# Fitting a helical minibinder to a UPF0149 family protein

The surface this binder covers is made mostly of helices, with loops around the edges. It belongs to a UPF0149 family protein from Exercitatus varius, and it mixes aliphatic and aromatic side chains with a scattering of acidic ones.

The target sequence, which may be one domain of the protein: MAEYSILNQKLKAAGITVSPTELHGFLTGLFAGGIRDRQKWHALLYQITNDNHAYPAELMEELDAMYADFRDKLRDSDAFKFQLLLPEEYKLDVRAEAVCDWANHFLLGVGLARPKISKKRGVIGDTIADLHQICQLGYDEDDDEAELLDSLEDIVAYLRGIAYLFHSHFKSVHEMD

The starting design, a 63-residue minibinder with three helices: MRIREFMRAMAEGDSPLFFFLYRYRTRVRYIREEVEDDEEVEEKEREAFRRFVSLLRRAAEEE

Backbone model:
């Protein structure tokens, strides 16, 4: 996937109401939680985001490329290049909403891969509780914008760390079947 | 909850996760203030992030 705005336009043209950020979070969550089989994550994508209808073939090629990209980055235990897919516009309202959307869809993906994730305790349980809070974050318009943007970067770094943690912690679902 | 309240709750919660995150972000801020070469900044930030992930993984394994 080369450009956020182009992918977003293609999704809208196909009647798909999720953003590139939401798709990236969802697919990353499926992968990090253990759903790594192409047919399985395609079926879940269609079920959750398109009423069980397949995506157009050209759009699916882009999503396959997106999936392969974050898969390779999360598997790379040395370069640590995985990044969230967020809108390029660096404004508080845009960034806060995108972080919430990513976290929400990441939780959805992990939850589909790990239905009992809500019962996890310890560090994993703590991160799940934090993810639920991140999904609901707002801010006071009177607060300093630069400080809030810096706090959002802390949260983005945390989300990156969680993706790496979950990927290493959870085994692939097919290995557990 | 508000972003500021969330950050405070994490800091007060006795969770090692905030400590690990705080160390990483503090290191990044230092690197960006003190290191002028962009390539060196990238490498040092990557090393800091690797340590952050390592601490998360270790904490999860020790439970």
């Amino acid at each position: 996937m080369a450009e956020y705005s182009i992918l977003n336009q293609k999704l809208k043209a196909a009647g798909i109401t999720v953003s590139p950020t939401e798709l990236h979070g969802f697919l990353t969550g499926l992968f990090a939680g253990g759903i790594r089989d192409r047919q399985k994550w395609h079926a879940l994508l269609y079920q959750i985001t398109n009423d069980n209808h397949a995506y157009p073939a050209e759009l699916m090629e882009e999503l396959d490329a997106m999936y392969a990209d974050f898969r390779d980055k999360l598997r790379d235990s040395d370069a640590f290049k995985f990044q969230l897919l967020l809108p390029e516009e660096y404004k508080l309202d845009v960034r806060a909403e995108a972080v919430c959307d990513w976290a929400n869809h990441f939780l959805l993906g992990v939850g589909l891969a790990r239905p009992k994730i809500s019962k996890k305790r310890g560090v994993i349980g703590d991160t799940i509780a934090d993810l639920h809070q991140i999904c609901q974050l707002g801010y006071d318009e009177d607060d300093d914008e630069a400080e809030l943007l810096d706090s959002l970067e802390d949260i983005v770094a945390y989300l990156r760390g969680i993706a790496y943690l979950f990927h290493s912690h959870f085994k692939s679902v097919h290995e557990m079947d | 909850m508000r972003i500021r309240e969330f950050m405070r709750a994490m800091a007060e919660g006795d969770s090692p996760l905030f400590f690990f995150l705080y160390r990483y972000r503090t290191r990044v801020r230092y690197i960006r203030e003190e290191v002028e070469d962009d390539e060196e900044v990238e490498e040092k930030e990557r090393e800091a992030f690797r340590r952050f992930v390592s601490l998360l993984r270790r904490a999860a394994e020790e439970e």

All structures and effects described here come from calculations on the interface, and none has been measured in an experiment. Each trial alters the best design so far and is compared with it. Residues numbered up to 63 are the binder's, and those with higher numbers are the target's.

## Trial 1: Valine in place of Arg57, aspartate in place of Glu63

Arg57, in the binder's third helix, hydrogen-bonds to the target's Ser168. The terminal Glu63 rests against Gly122 and Val123 and hydrogen-bonds to the Val123 backbone. What happens when both side chains get shorter?

Result: Predicted affinity rises, and both substitutions are carried forward. Val57 lies against the target's Leu165, while Asp63 keeps the glutamate's contacts. The new nonpolar pairing may help, but this trial cannot divide the credit.

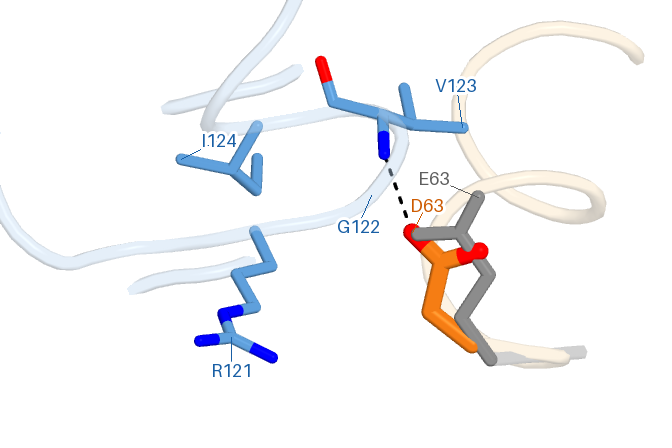
Aspartate in place of Glu63, with the old side chain gray, the new one orange and target residues Arg121 to Ile124 blue. Dashes in these pictures mark polar contacts in a single prediction; only those that persist from model to model count as bonds in the text.

## Trial 2: Lysine in place of Arg4

In the first helix, Arg4 forms salt bridges with the target's Asp143 and Glu147 and touches Leu148. Does the kind of positive group matter?

Result: The prediction is essentially unchanged, so arginine stays. Lysine keeps Asp143 and Leu148 but loses Glu147, while the binder's Glu42 gains a salt bridge to the target's Lys81. These changes may offset each other.

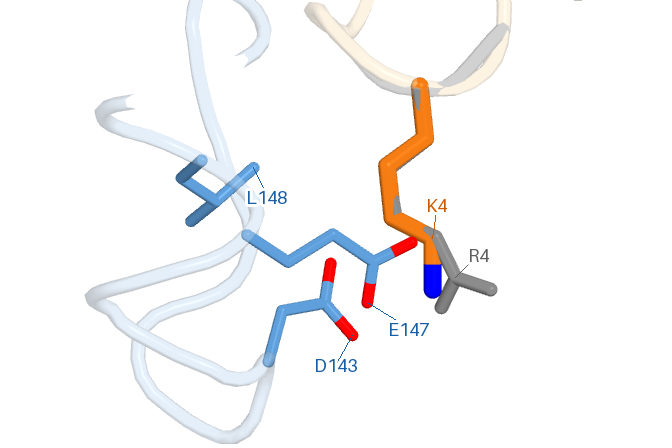
Lysine in place of Arg4, near the target's Asp143, Glu147 and Leu148.

## Trial 3: Proline in place of Leu17

Leu17, in the second helix, touches the target's Asp126. How does a compact, rigid ring fare here?

Result: Proline is favored by the calculation and joins the best design so far. It contacts Asp126, Thr127 and Tyr158. Other contacts shift too: the binder's Phe6 takes over from Met10 on Tyr158, Phe18 takes over from Phe6 on Asp130, and Phe49 reaches Gly161. Proline is often comfortable early in a helix, and its shape may let the binder settle more snugly.

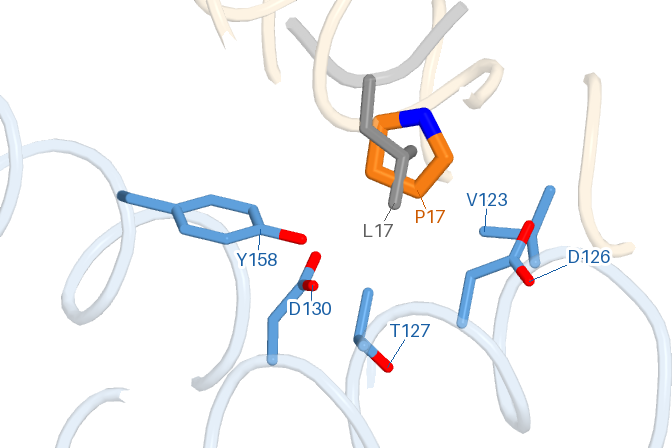
Proline in place of Leu17, with the target's Asp126, Thr127 and Tyr158.

## Trial 4: Valine in place of Phe49

Phe49 extends from the third helix toward the target's Phe80, Arg160, Gly161 and Tyr164. Can a smaller hydrophobic residue do the same job?

Result: Valine comes out far behind in the prediction and is dropped. The binder can no longer be placed reliably on the target. Valine probably lacks the reach and flat face needed to span this aromatic patch.

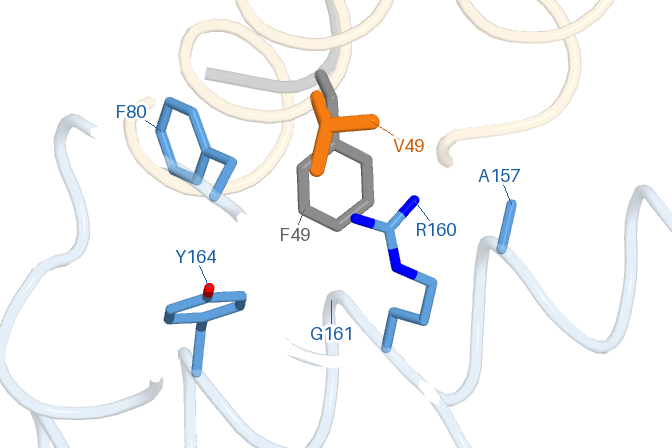
Valine in place of Phe49, with the target's Phe80, Arg160, Gly161 and Tyr164.

## Trial 5: Lysine in place of Arg4, with Pro17 present

In the best design so far, Arg4 now has just its salt bridge to the target's Asp143. Does lysine behave differently in this setting?

Result: The two designs are again about level in the prediction, and arginine remains. Lysine rests against Asp143 and preserves the bridge, suggesting that either positive group serves.

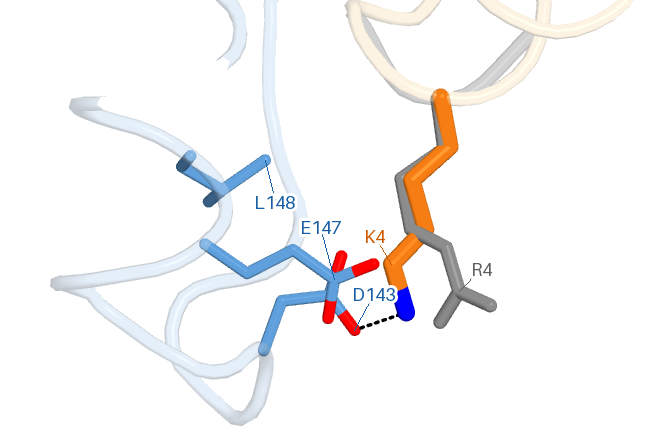
Lysine in place of Arg4, beside the target's Asp143, Glu147 and Leu148.

## Trial 6: Leucine in place of Met1

The binder's first residue lies against the target's Leu137 and shares a backbone hydrogen bond with Gly138. What does a branched side chain change?

Result: Predicted affinity falls, so methionine is kept. Leucine retains both interactions and adds Gln133, but the binder's Phe6 loses the target's Tyr158. Branching may nudge the first helix out of position, though the local contacts alone do not explain the decline.

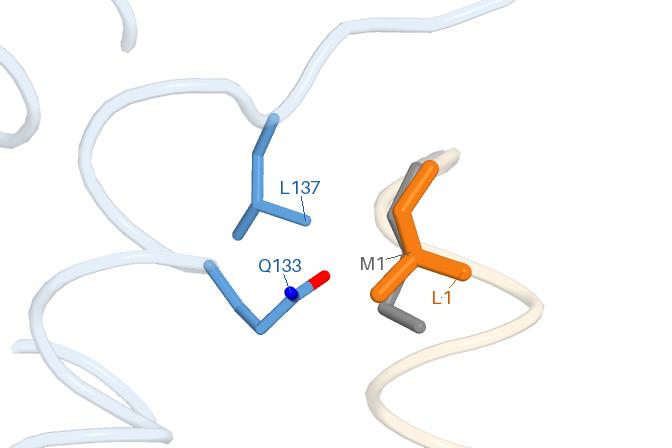
Leucine in place of Met1, near the target's Gln133 and Leu137.

## Trial 7: Arginine in place of Ala59

Ala59, late in the third helix, only grazes the target's Val123. Does a much longer side chain make a difference?

Result: The calculation shows no real preference, and alanine stays. Arginine makes fuller contact with Val123, but the cost of restraining such a flexible chain may cancel any benefit.

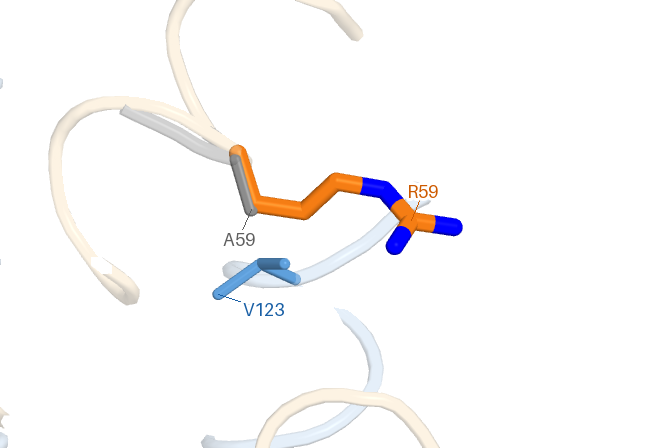
Arginine in place of Ala59, next to the target's Val123.

## Trial 8: Glutamate in place of Asp63

Asp63 touches the target's Gly122 and hydrogen-bonds to the Val123 backbone. What happens when the original glutamate returns?

Result: The reversal is disfavored by the calculation, so aspartate remains. Glutamate makes the same local contacts, while the binder's Arg46 loses its hydrogen bond to the Asp78 backbone. The shorter acid may be easier to hold in position. This isolated comparison suggests that aspartate contributes to the gain in trial 1.

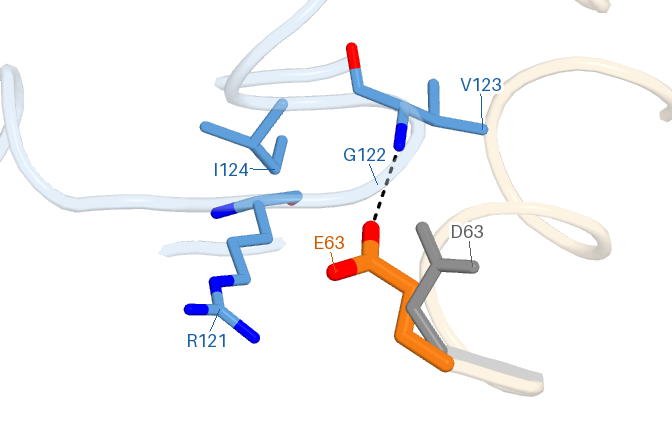
Glutamate in place of Asp63, alongside target residues Arg121 to Ile124.

## Trial 9: Histidine in place of Pro17

Pro17 sits against the target's Asp126, Thr127 and Tyr158. How does a larger, polar ring compare?

Result: Predicted affinity falls sharply, and proline is retained. Histidine hydrogen-bonds to Asp130 and Tyr158 but gives up Thr127. The binder's Phe52 also leaves Tyr158, and Val57 leaves Ser168. The new hydrogen bonds apparently cannot make up for the disturbed packing.

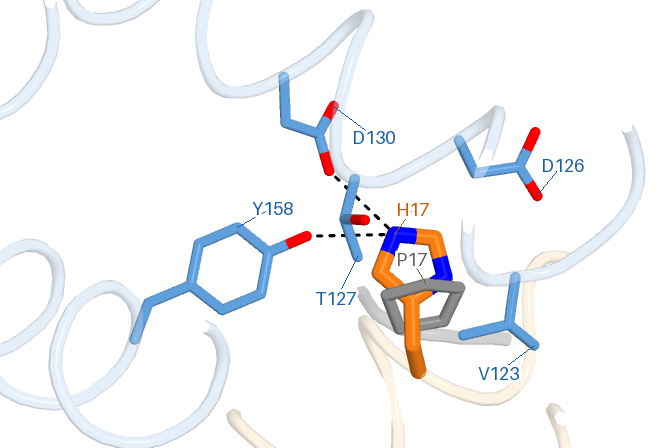
Histidine in place of Pro17, with the target's Asp126, Thr127, Asp130 and Tyr158.

## Trial 10: Histidine in place of Ile3, threonine in place of Met7

In the first helix, Ile3 nestles among the target's Leu137, Tyr139, Leu148 and Leu152, while Met7 covers Ser151, Asp154 and Ile155. How do more polar residues fare?

Result: The pair is strongly disfavored by the calculation, and neither is kept. His3 loses Leu137, Thr7 reaches only Ser151, and the binder's Phe6 and Phe52 both lose Tyr158. Poorer coverage of nonpolar surface is a likely cause, although the two effects cannot be separated here.

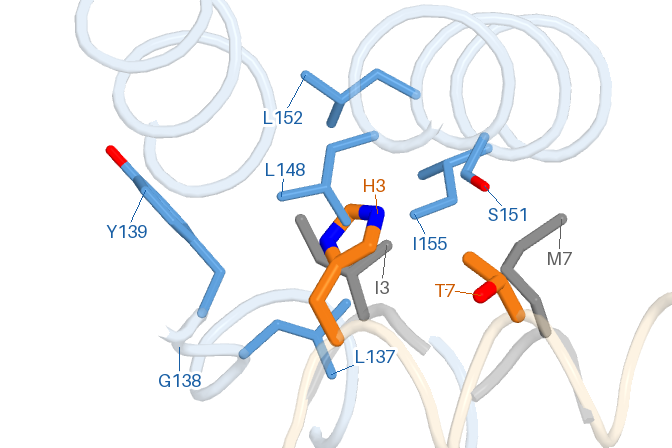
Histidine in place of Ile3 and threonine in place of Met7, near the target's Leu137, Tyr139, Leu148, Ser151, Leu152 and Ile155.

## Trial 11: Tyrosine in place of Ala60, leucine in place of Asp63

Ala60, in the third helix, meets the target's Val123 and Ile124, and Asp63 bonds to the Val123 backbone. What does more hydrophobic bulk do at this end?

Result: This design trails far behind in the prediction and is set aside. Tyr60 contacts Leu165 and His169 instead of alanine's partners, and Leu63 touches Gly122 without the hydrogen bond to Val123. Crowding at position 60, the missing bond, or both could be responsible.

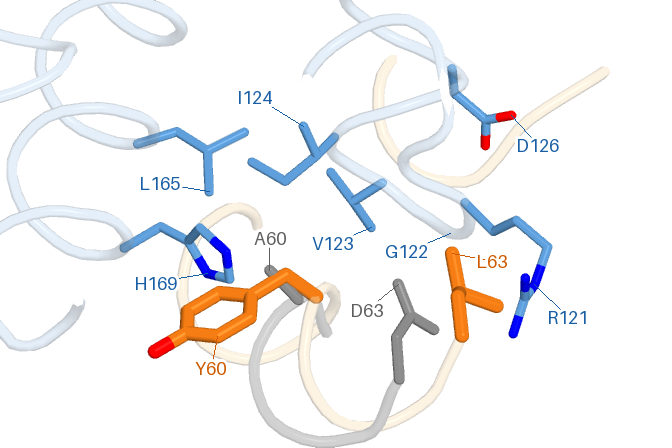
Tyrosine in place of Ala60 and leucine in place of Asp63, with the target's Gly122, Val123, Ile124, Leu165 and His169.

## Trial 12: Lysine in place of Leu56

Leu56, in the third helix, covers the target's Gly161 and Leu165. Does a charged side chain suit this spot?

Result: The calculation strongly disfavors lysine and finds no dependable arrangement of the complex, so leucine stays. Glycine has no side chain and leaves a hollow on the target helix that leucine can cover. Lysine would probably have to bury its charge there without a partner.

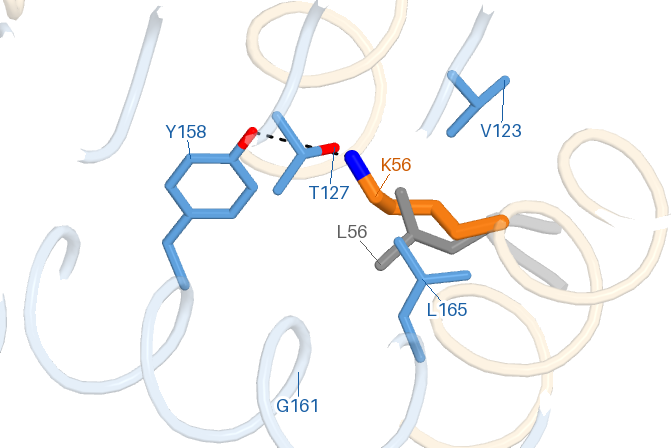
Lysine in place of Leu56, with the target's Tyr158, Gly161 and Leu165.

## Trial 13: Isoleucine in place of Arg50

Arg50, also in the third helix, leans on the target's Phe80. Does its charge matter?

Result: Predicted affinity holds about steady, and arginine is kept. Isoleucine also touches Phe80, so a stretch of hydrocarbon may be all this contact needs. Elsewhere, the binder's Arg29 loses its salt bridge to Asp154 with no evident net cost.

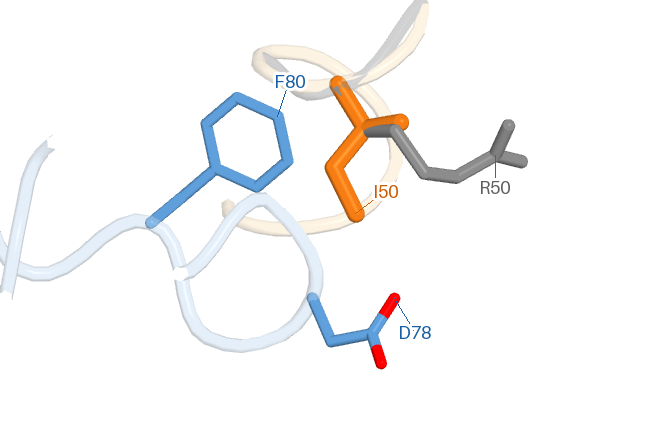
Isoleucine in place of Arg50, beside the target's Asp78 and Phe80.

## Trial 14: Tyrosine in place of Arg46, serine in place of Asp63

Both original residues hydrogen-bond to the target's backbone: Asp63 at Val123, and Arg46, from the third helix, at Asp78. Arg46 also touches Ala79. Can uncharged, hydroxyl-bearing residues fill these roles?

Result: The pair comes out behind in the prediction and is not adopted. Tyr46 keeps the hydrogen bond and lies along Asp78, Ala79 and Phe80, but Ser63 makes no lasting contact. Losing the terminal attachment is a plausible cause, consistent with trial 11, though tyrosine's own effect is unknown.

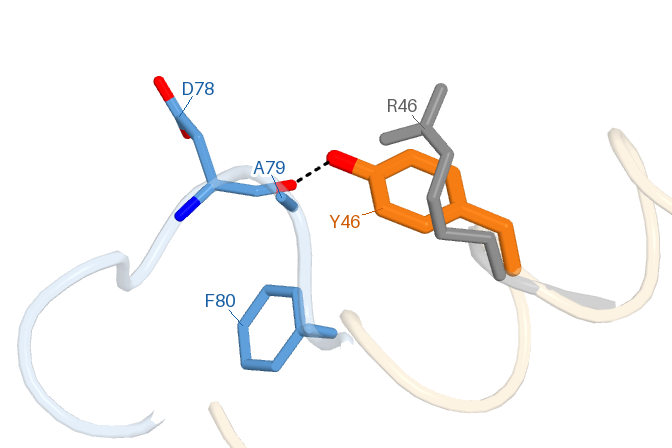
Tyrosine in place of Arg46, near the target's Asp78, Ala79 and Phe80.

## Trial 15: Threonine in place of Ile3

Ile3 occupies the pocket formed by the target's Leu137, Tyr139, Leu148 and Leu152, and its backbone bonds to Gly138. What about a smaller, similarly branched residue with a hydroxyl?

Result: There is a large fall in predicted affinity, and isoleucine stays. Threonine adds a hydrogen bond to the Gly138 backbone but keeps only Leu148 among the pocket contacts. The binder's Phe6 also loses Tyr158, and Tyr24 loses Ala157. Together with trial 10, this suggests that the pocket needs nonpolar filling.

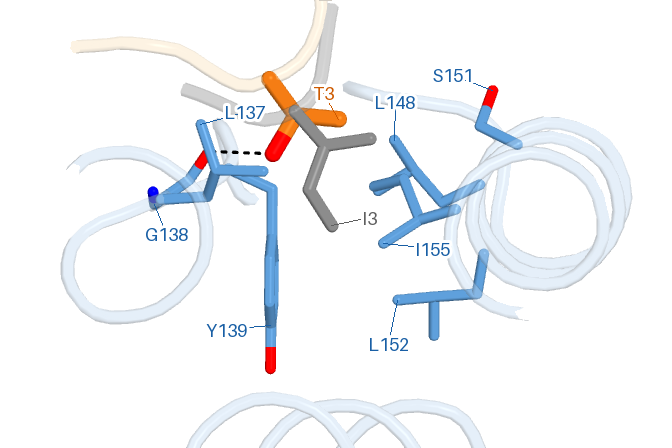
Threonine in place of Ile3, with the target's Leu137, Gly138, Tyr139, Leu148 and Leu152.

## Trial 16: Serine in place of Phe52

Phe52, in the third helix, rests against the target's Tyr158. How does a small polar residue compare?

Result: Serine lands far behind in the prediction and is discarded. It has no stable contact with the target, and the effect spreads across the binder: Phe6 loses Tyr158, Phe18 loses Asp130, and Leu56 loses Gly161. Arg25 gains a salt bridge to Asp150, which does not compensate. The ring probably supports the packing of all three helices.

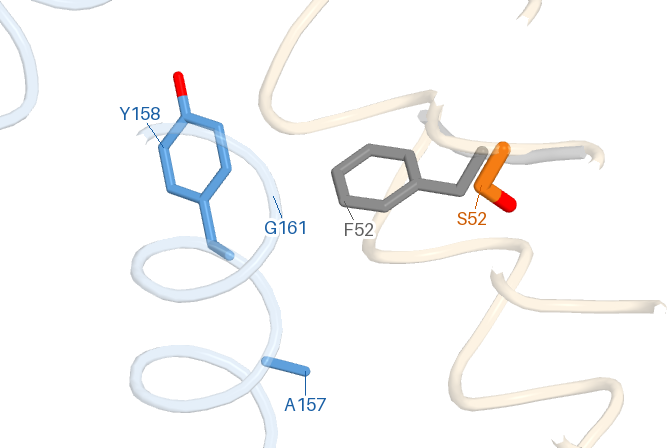
Serine in place of Phe52, near the target's Ala157, Tyr158 and Gly161.

## Trial 17: Valine in place of Arg25

Arg25, in the second helix, touches the target's Asp154 but forms no salt bridge with it in the best design so far. How does a short nonpolar residue fare beside this acid?

Result: Valine comes out ahead in the prediction and is carried forward. It still touches Asp154, while the binder's Arg29 loses its salt bridge to that residue. The contacts do not explain the gain, though a compact side chain may be easier to accommodate than a long, flexible one.

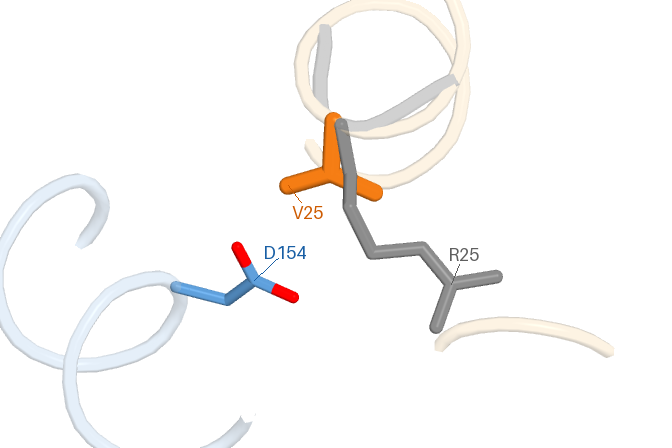
Valine in place of Arg25, next to the target's Asp154.

## The final design

The best design overall is the one from trial 17: MRIREFMRAMAEGDSPPFFFLYRYVTRVRYIREEVEDDEEVEEKEREAFRRFVSLLVRAAEED

It has proline in place of Leu17, valine in place of both Arg25 and Arg57, and aspartate in place of Glu63. It comes out far ahead of the starting design in the prediction, and its interface is modelled with confidence.

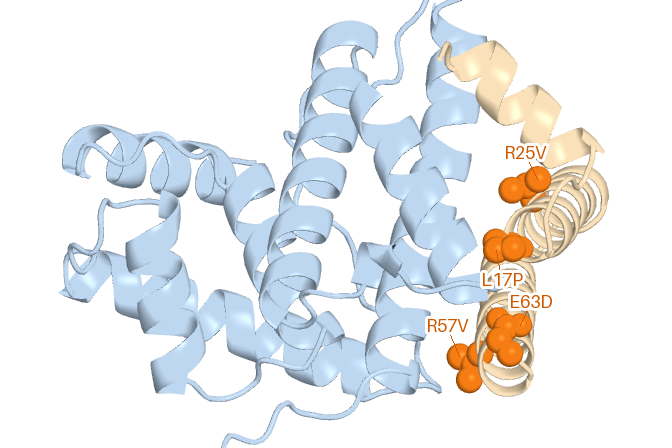
The whole final complex, with the target pale blue, the binder pale orange and the side chains that differ from the start shown as orange spheres.

## What this target wants from a binder

The predictions favor well-fitted hydrophobic side chains at the positions that carry the interface. The binder's Ile3 fills the pocket between the target's Leu137 and Leu152, Phe49 spans Phe80 and Tyr164, Phe52 meets Tyr158, and Leu56 covers Gly161 and Leu165. That points to aliphatic residues at 3 and 56, and aromatic rings at 49 and 52.

Around this core, the calculation prefers proline at 17, valine at 25, methionine over leucine at 1, and aspartate at 63 to meet the target's backbone. Val57 and a small residue at 60 fit the favored design, though neither is tested alone. There is more freedom at 4, where either arginine or lysine serves, and at 50 and 59.

The predictions argue against shrinking the core aromatics, putting polar or charged groups in the hydrophobic sites, and giving up close packing for an extra hydrogen bond or salt bridge.